Nanobody substitutions against a bacterial cupin domain

The target was a bacterial cupin domain-containing protein. Its binding site spanned several strands and neighbouring loops, mixing hydrophobic side chains with acidic and basic ones.

Target sequence: MTAGTSSSVFLDVASEVEIPEEGTLTRVLYRDDQIRVVVFAFDEGQELTDHTAAVPAIVQVISGRIRLDLDGDPVELEPGSWVRMEANLTHAVLALEPSVMLLTLLRSA

Starting nanobody (VHH): EVQLLESGGGEVQPGGSLRLSCAASGFTLGGYSMSWYRQAPGKQREWVSHIFRGGRAYYAESVKGRFTISRDNAKNTLYLQMSSLRAEDTAVYYCARGIFDDDIITKVWGQGTLVTVKP

Predicted complex (target, then binder):
Amino acid sequence: MTAGTSSSVFLDVASEVEIPEEGTLTRVLYRDDQIRVVVFAFDEGQELTDHTAAVPAIVQVISGRIRLDLDGDPVELEPGSWVRMEANLTHAVLALEPSVMLLTLLRSA
Amino acid sequence: EVQLLESGGGEVQPGGSLRLSCAASGFTLGGYSMSWYRQAPGKQREWVSHIFRGGRAYYAESVKGRFTISRDNAKNTLYLQMSSLRAEDTAVYYCARGIFDDDIITKVWGQGTLVTVKP
């Protein structure tokens, strides 16, 4: 949507990526001074080892099933799940099946 | 520099057992989630098992109940204990970790260790 306002619309986030065989890919969907939005596509068993982000983040599952380890407190996420992580929280990701995950980084303005 | 070195592969009869090792250098293994993958001849590499930092483990359906992932933080080594081995378990086995930094995913792999289950 480009009707002269600062709006961005993604009606089907899962359509922005294809899940690669034996792999993971990312796509930056949107970025400005306040947020960065990244979509991930994971094949089964793809993972991201323990890491942190310097800013708070929101994780949502668009399709599939993901295990998110929140600094030793694992949760299993399905479509419709929503997680907010504080800055510097150590976390790790495992895709339990082919999955699409949305990450929104909350920048300071 | 982060490096992973697998060992412990070999030939085994059906129903036998092997323990694979993955020695890590350049990082403290106990602070990170780790995975095992395998690649059979002519096939795509497939996920086998994953262990989170806290020790919670997950397995592909094809190996559940037969394989156990673990680690020894004092030795900085990841293990895969394989039992009840079958011909279809013949593959090169790799340990790995996926790193996400600055919107880029980089995977660190070892060179692999061959497991052959005789027909």
């Amino acid at each position: 949507m480009t009707a002269g306002t600062s709006s961005s619309v993604f009606l089907d986030v899962a359509s922005e990526v294809e899940i690669p065989e034996e792999g993971t890919l990312t796509r930056v969907l949107y970025r400005d001074d306040q947020i960065r939005v990244v979509v991930f596509a994971f094949d089964e068993g793809q993972e991201l080892t323990d890491h942190t982000a310097a800013v708070p983040a929101i994780v949502q599952v668009i399709s599939g099933r993901i295990r998110l380890d929140l600094d030793g407190d694992p949760v299993e996420l399905e479509p419709g799940s929503w997680v907010r992580m504080e800055a510097n929280l150590t976390h790790a990701v495992l895709a339990l099946e082919p999955s699409v995950m949305l990450l929104t980084l909350l920048r300071s303005a | 520099e982060v490096q992973l070195l697998e060992s412990g592969g070999g030939e085994v009869q059906p129903g036998g057992s092997l323990r694979l090792s993955c020695a890590a250098s350049g990082f403290t293994l106990g602070g990170y989630s780790m995975s095992w993958y395998r690649q059979a001849p002519g096939k795509q590499r497939e996920w086998v098992s994953h262990i989170f930092r806290g020790g919670r483990a997950y397995y592909a359906e094809s190996v559940k109940g037969r394989f156990t992932i673990s680690r020894d933080n004092a030795k900085n080594t990841l293990y895969l204990q394989m039992s009840s081995l079958r011909a279809e378990d013949t593959a090169v086995y790799y340990c790995a970790r996926g790193i996400f930094d600055d919107d880029i995913i980089t995977k660190v792999w070892g060179q692999g260790t061959l497991v052959t289950v005789k027909p």

Each chain was numbered sequentially, without an antibody numbering scheme. The nanobody's CDR1 lay against target T49 and D50, CDR2 reached toward target R67 and L94, and CDR3 covered target F40 and L48. Structures and outcomes alike were computed, not measured, with each effect reflecting how a prediction model rated the interface. Each round altered the template, meaning the best nanobody up to that point.

1. R56->D changed a CDR2 arginine that sat near another positive charge, target R67. The variant was a better predicted binder and became the template. D56 formed a salt bridge with that arginine, so the gain probably came from turning repulsion into attraction.

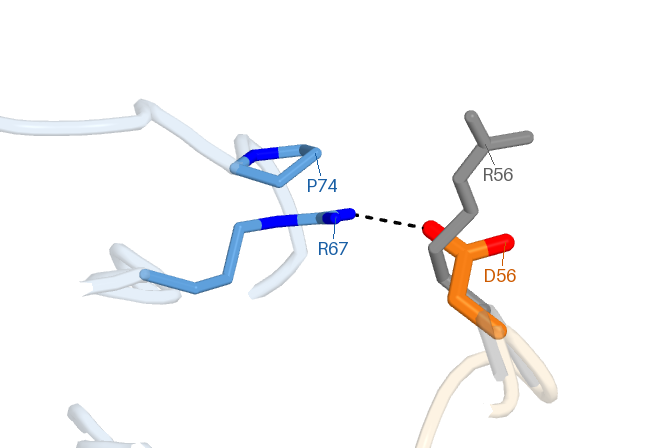
R56->D beside target R67 and P74, with the old side chain gray, the new one orange and target residues blue. Only one of the repeated predictions is pictured each time, with dashes for its possible hydrogen bonds; the description keeps to bonds found in a majority of the models.

2. R53->H and I105->H came together. In CDR2, R53 had formed salt bridges with target D50 and D71, while I105 in CDR3 had rested against target T24, T26, F40 and L48. The modelled interaction got much weaker, and the nanobody could not be placed reliably. Lost charge pairing or a polar ring in a hydrophobic patch could have been responsible.

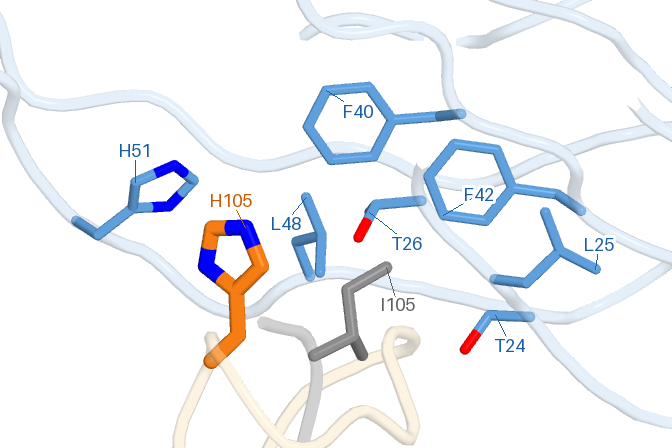
I105->H overlaid on the earlier pose, near target T24, T26, F40 and L48.

3. R53->Y and I105->S replaced the same residues, one facing the target's aspartates and the other its F40 and L48. This variant was predicted to bind far more weakly. No dependable pose emerged, but tyrosine lacks the positive charge and serine offers little nonpolar surface, so both may have contributed.

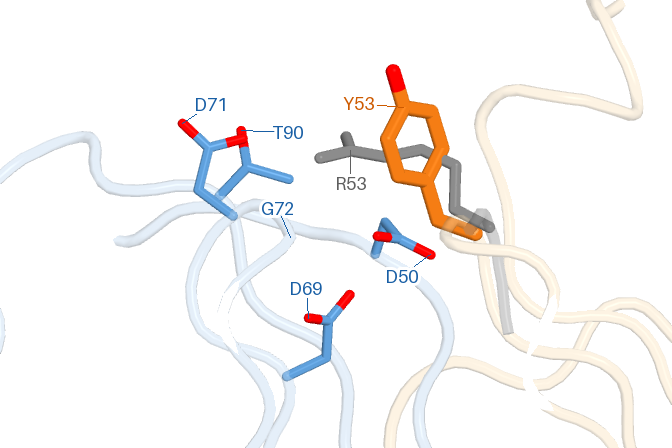
R53->Y overlaid on the earlier pose, near target D50, D69 and D71.

4. S33->Y in CDR1 was paired with G98->H in CDR3. S33 had hydrogen-bonded to target T49 and D50, and G98 had made backbone hydrogen bonds with target E47 and T49. The result was a much poorer predicted binder, with an uncertain orientation. Bulky rings plausibly kept the chains from approaching closely enough for those bonds.

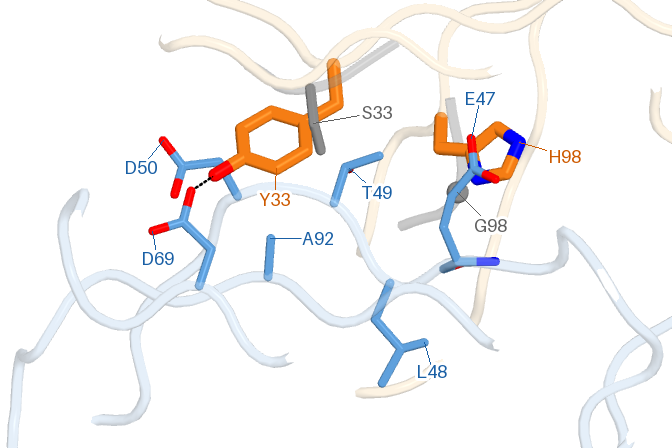
S33->Y and G98->H with target E47, L48, T49 and D50.

5. G31->D changed a CDR1 residue that only grazed target D50, and I105->V shortened the side chain lying on target T24, T26, F40 and L48. The modelled interaction got stronger, and both substitutions entered the template. D31 remained peripheral, V105 kept those contacts except target T26, and nanobody Y58 gained a hydrogen bond to target E76. The contacts did not reveal which substitution helped.

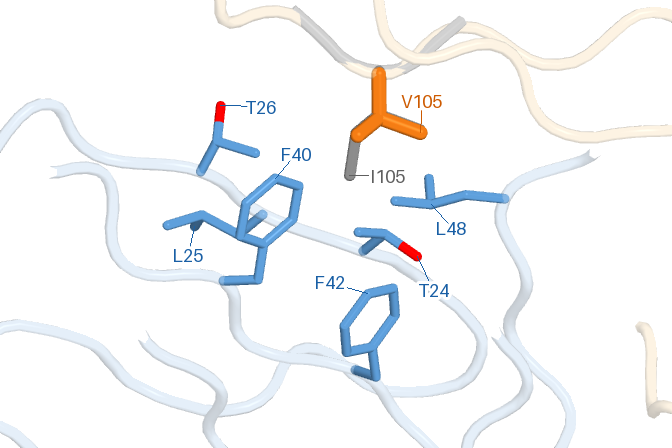
I105->V among target T24, T26, F40 and L48.

6. H50->I replaced a CDR2 histidine touching target E47 and L94, while V105->P replaced the valine against target T24, F40 and L48. Predicted binding was far weaker, with no trustworthy pose. Proline may have distorted CDR3, or isoleucine may have suited the target's glutamate poorly.

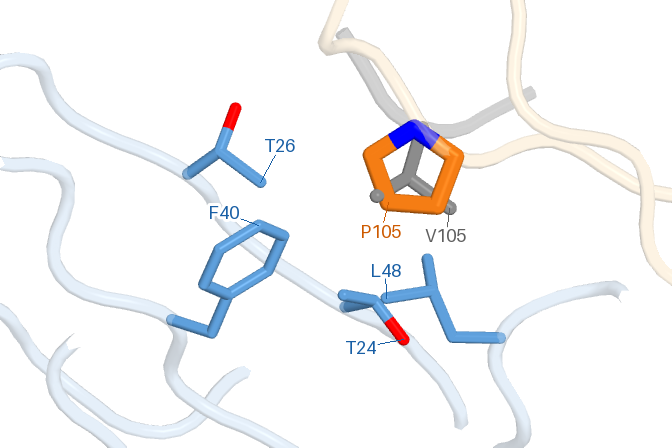
V105->P with target T24, T26, F40 and L48.

7. R53->W removed the partner of target D50 and D71, and G98->R added a long side chain where the backbone met target E47 and T49. The variant was a far poorer predicted binder. Its contacts could not be assigned, although lost salt bridges and crowding were both reasonable explanations.

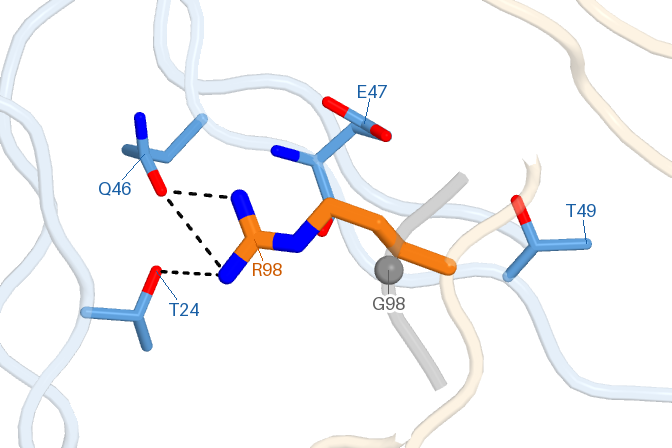
G98->R near target T24, Q46, E47 and T49.

8. F100->M and D103->Q both altered CDR3. F100 had nestled against target F40, L48 and L103; D103 had contacted target T26 and V28 and formed salt bridges with target R31 and R36. The modelled interaction became much weaker, leaving the arrangement unresolved. Giving up the aromatic ring, the negative charge or both probably explained this.

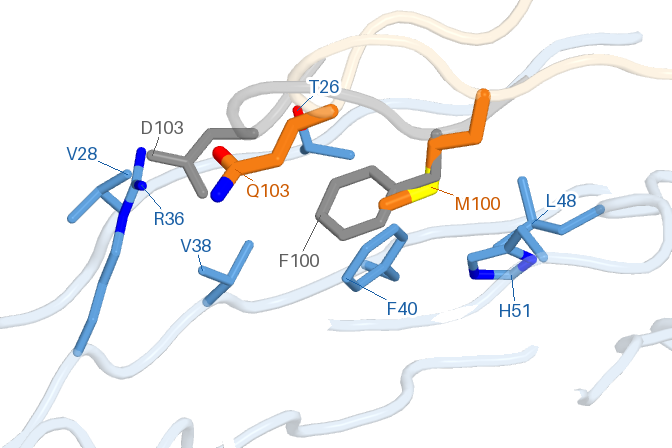
F100->M and D103->Q with target T26, V28, R36, F40 and L48.

9. R53->S shortened the residue bridging target D50 and D71, while V105->I restored isoleucine beside target T24, F40 and L48. The pair was predicted to bind much more weakly. S53 hydrogen-bonded to target D50 without either salt bridge, and I105 regained target T26. Since earlier templates had accommodated isoleucine, serine was the likelier cause.

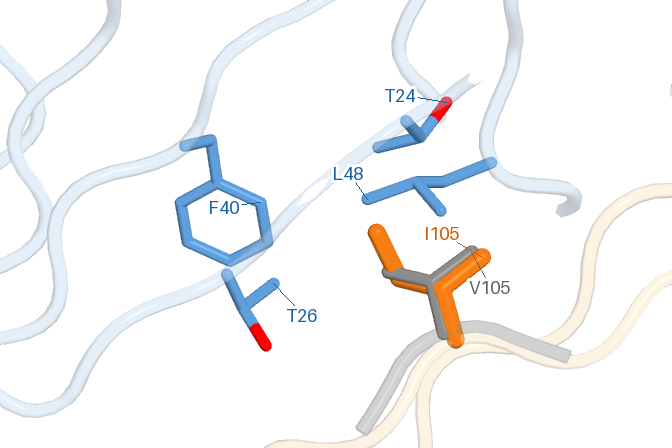
V105->I beside target T24, T26, F40 and L48.

10. R53->H alone replaced the arginine paired with target D50 and D71. This gave a poorer predicted binder. H53 touched and hydrogen-bonded to target D50, but both salt bridges disappeared, suggesting that a shorter, mostly neutral side chain could not serve both aspartates. The steeper fall in round 2 hinted that H105 had added harm, although the templates differed.

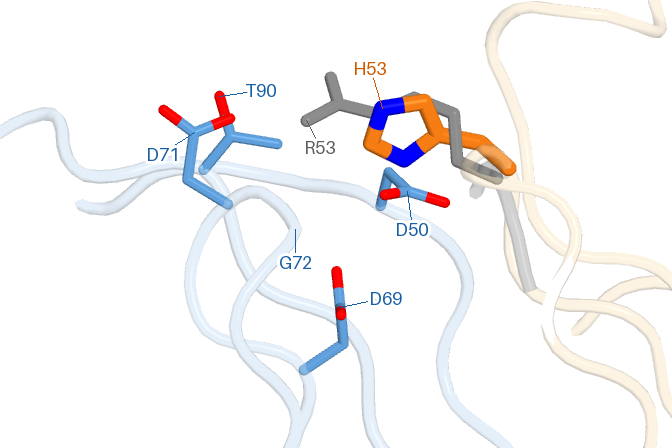
R53->H with target D50, D69, D71 and T90.

11. F52->Y added a hydroxyl to the CDR2 ring lying across target R67, D69, A92 and L94, and R53->G removed the side chain reaching target D50 and D71. The modelled interaction was far weaker, and no reliable placement was found. Losing arginine might have sufficed, so the effect of tyrosine remained unclear.

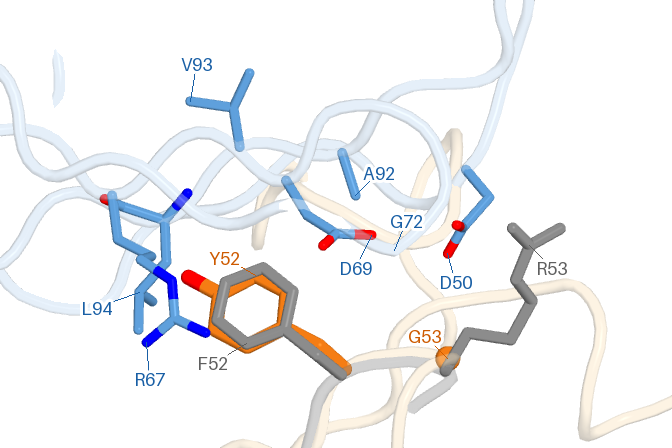
F52->Y and R53->G overlaid on the earlier pose, near target D50, R67, D69, A92 and L94.

12. S33->L exchanged the small CDR1 residue hydrogen-bonded to target T49 and D50. On its own, it produced a much poorer predicted binder, whose pose was uncertain. Leucine is larger than serine and has no hydroxyl, so this position probably needed a small polar group, consistent with round 4.

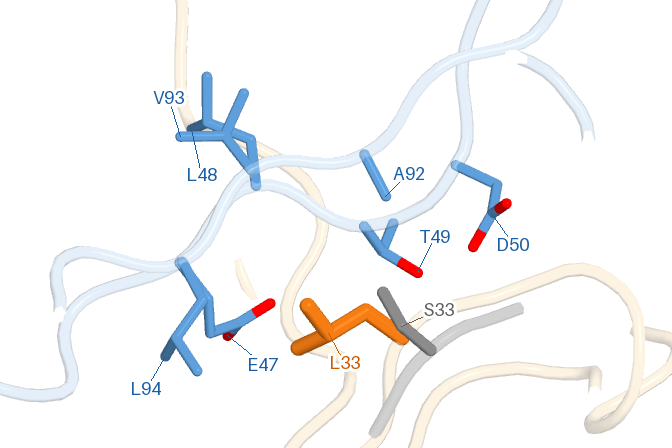
S33->L overlaid on the earlier pose, near target E47, T49, D50 and A92.

13. I99->K changed a CDR3 residue that just brushed target T49, and F100->Y extended the ring against target F40, L48 and L103. The variant was predicted to bind more weakly. Both new residues kept the same partners, so their contacts offered no clear explanation. Elsewhere, nanobody Y58 lost its hydrogen bond to target E76.

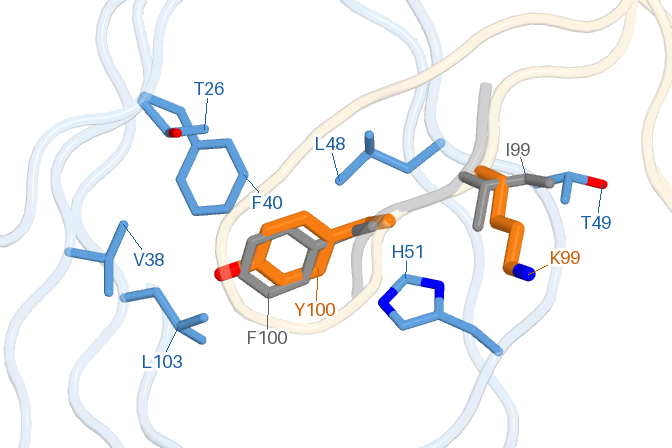
I99->K and F100->Y with target F40, L48, T49 and L103.

14. G98->A added a methyl group where the backbone bonded to target E47 and T49, and F100->Y again modified the ring on target F40, L48 and L103. This variant was predicted to bind more tightly, and both substitutions joined the template. A98 preserved the backbone bonds and pressed against target E47, while Y100 also reached target H51. A snugger fit was the likely reason. Tyrosine had also appeared in the weaker round 13 variant, and neither substitution was tested alone.

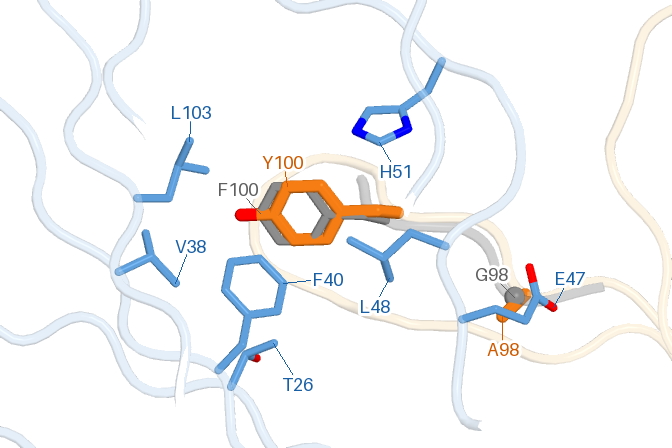
G98->A and F100->Y with target F40, E47, L48, H51 and L103.

15. F52->R replaced the ring covering target R67, D69, A92 and L94, while Y100->F removed the hydroxyl from the residue touching target F40, L48, H51 and L103. The modelled interaction got much weaker, with no credible arrangement. Earlier templates had carried F100, which pointed toward R52: it sacrificed a hydrophobic ring and could have repelled target R67.

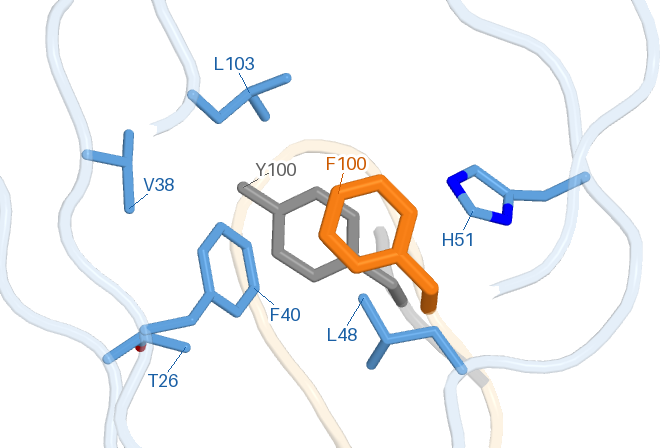
Y100->F among target F40, L48, H51 and L103.

16. R53->N replaced the salt-bridge partner of target D50 and D71, and I99->S changed the residue skimming target T49. The outcome was a far poorer predicted binder. N53 merely rested against target D50, and S99 made only marginal contact with target L48 and T49. Lost charge pairing was again the most plausible cause, though serine may have contributed.

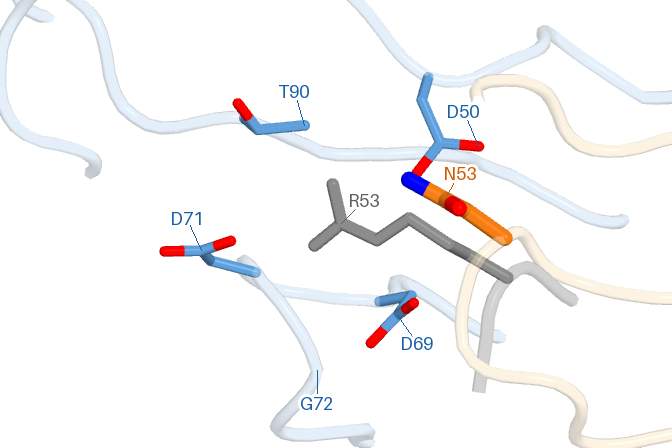
R53->N near target D50, D69, D71 and T90.

The best design was the template from round 14, a far better predicted binder than the start. It carried G31->D, R56->D, G98->A, F100->Y and I105->V.

Final nanobody: EVQLLESGGGEVQPGGSLRLSCAASGFTLGDYSMSWYRQAPGKQREWVSHIFRGGDAYYAESVKGRFTISRDNAKNTLYLQMSSLRAEDTAVYYCARAIYDDDIVTKVWGQGTLVTVKP

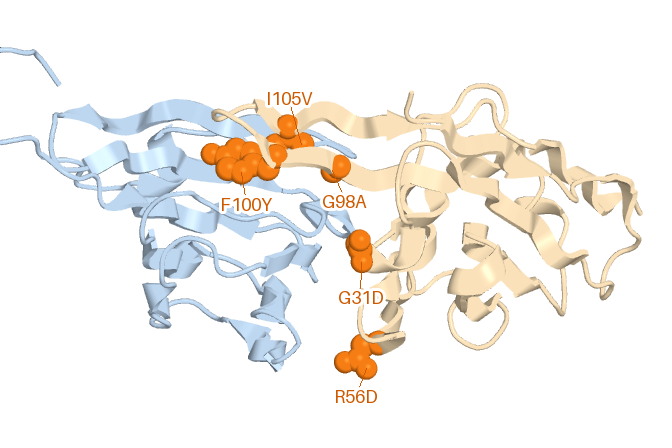
The whole final complex, with the target pale blue, the nanobody pale orange and side chains differing from the start as orange spheres.

Overall, the predictions favored a binder whose charges complemented each part of this site. Aspartate at 56 suited target R67, and arginine at 53 suited target D50 and D71, each supported by a single substitution. Every variant lacking R53 was predicted to bind more weakly. Nanobody D103 similarly matched target R31 and R36, although its contribution was never isolated.

The predictions also favored small residues along target E47 to D50: serine at 33, and alanine or glycine at 98. Hydrophobic contact came from phenylalanine at 52 against target A92 and L94, an aromatic ring at 100 against target F40, L48 and L103, and valine or isoleucine at 105 against target L48. The clearest things to avoid were a like charge facing target R67, a neutral residue at 53 and bulk at 33. Large residues at 98, arginine at 52, and polar residues or proline at 105 also looked unfavorable, on the less certain evidence of paired substitutions.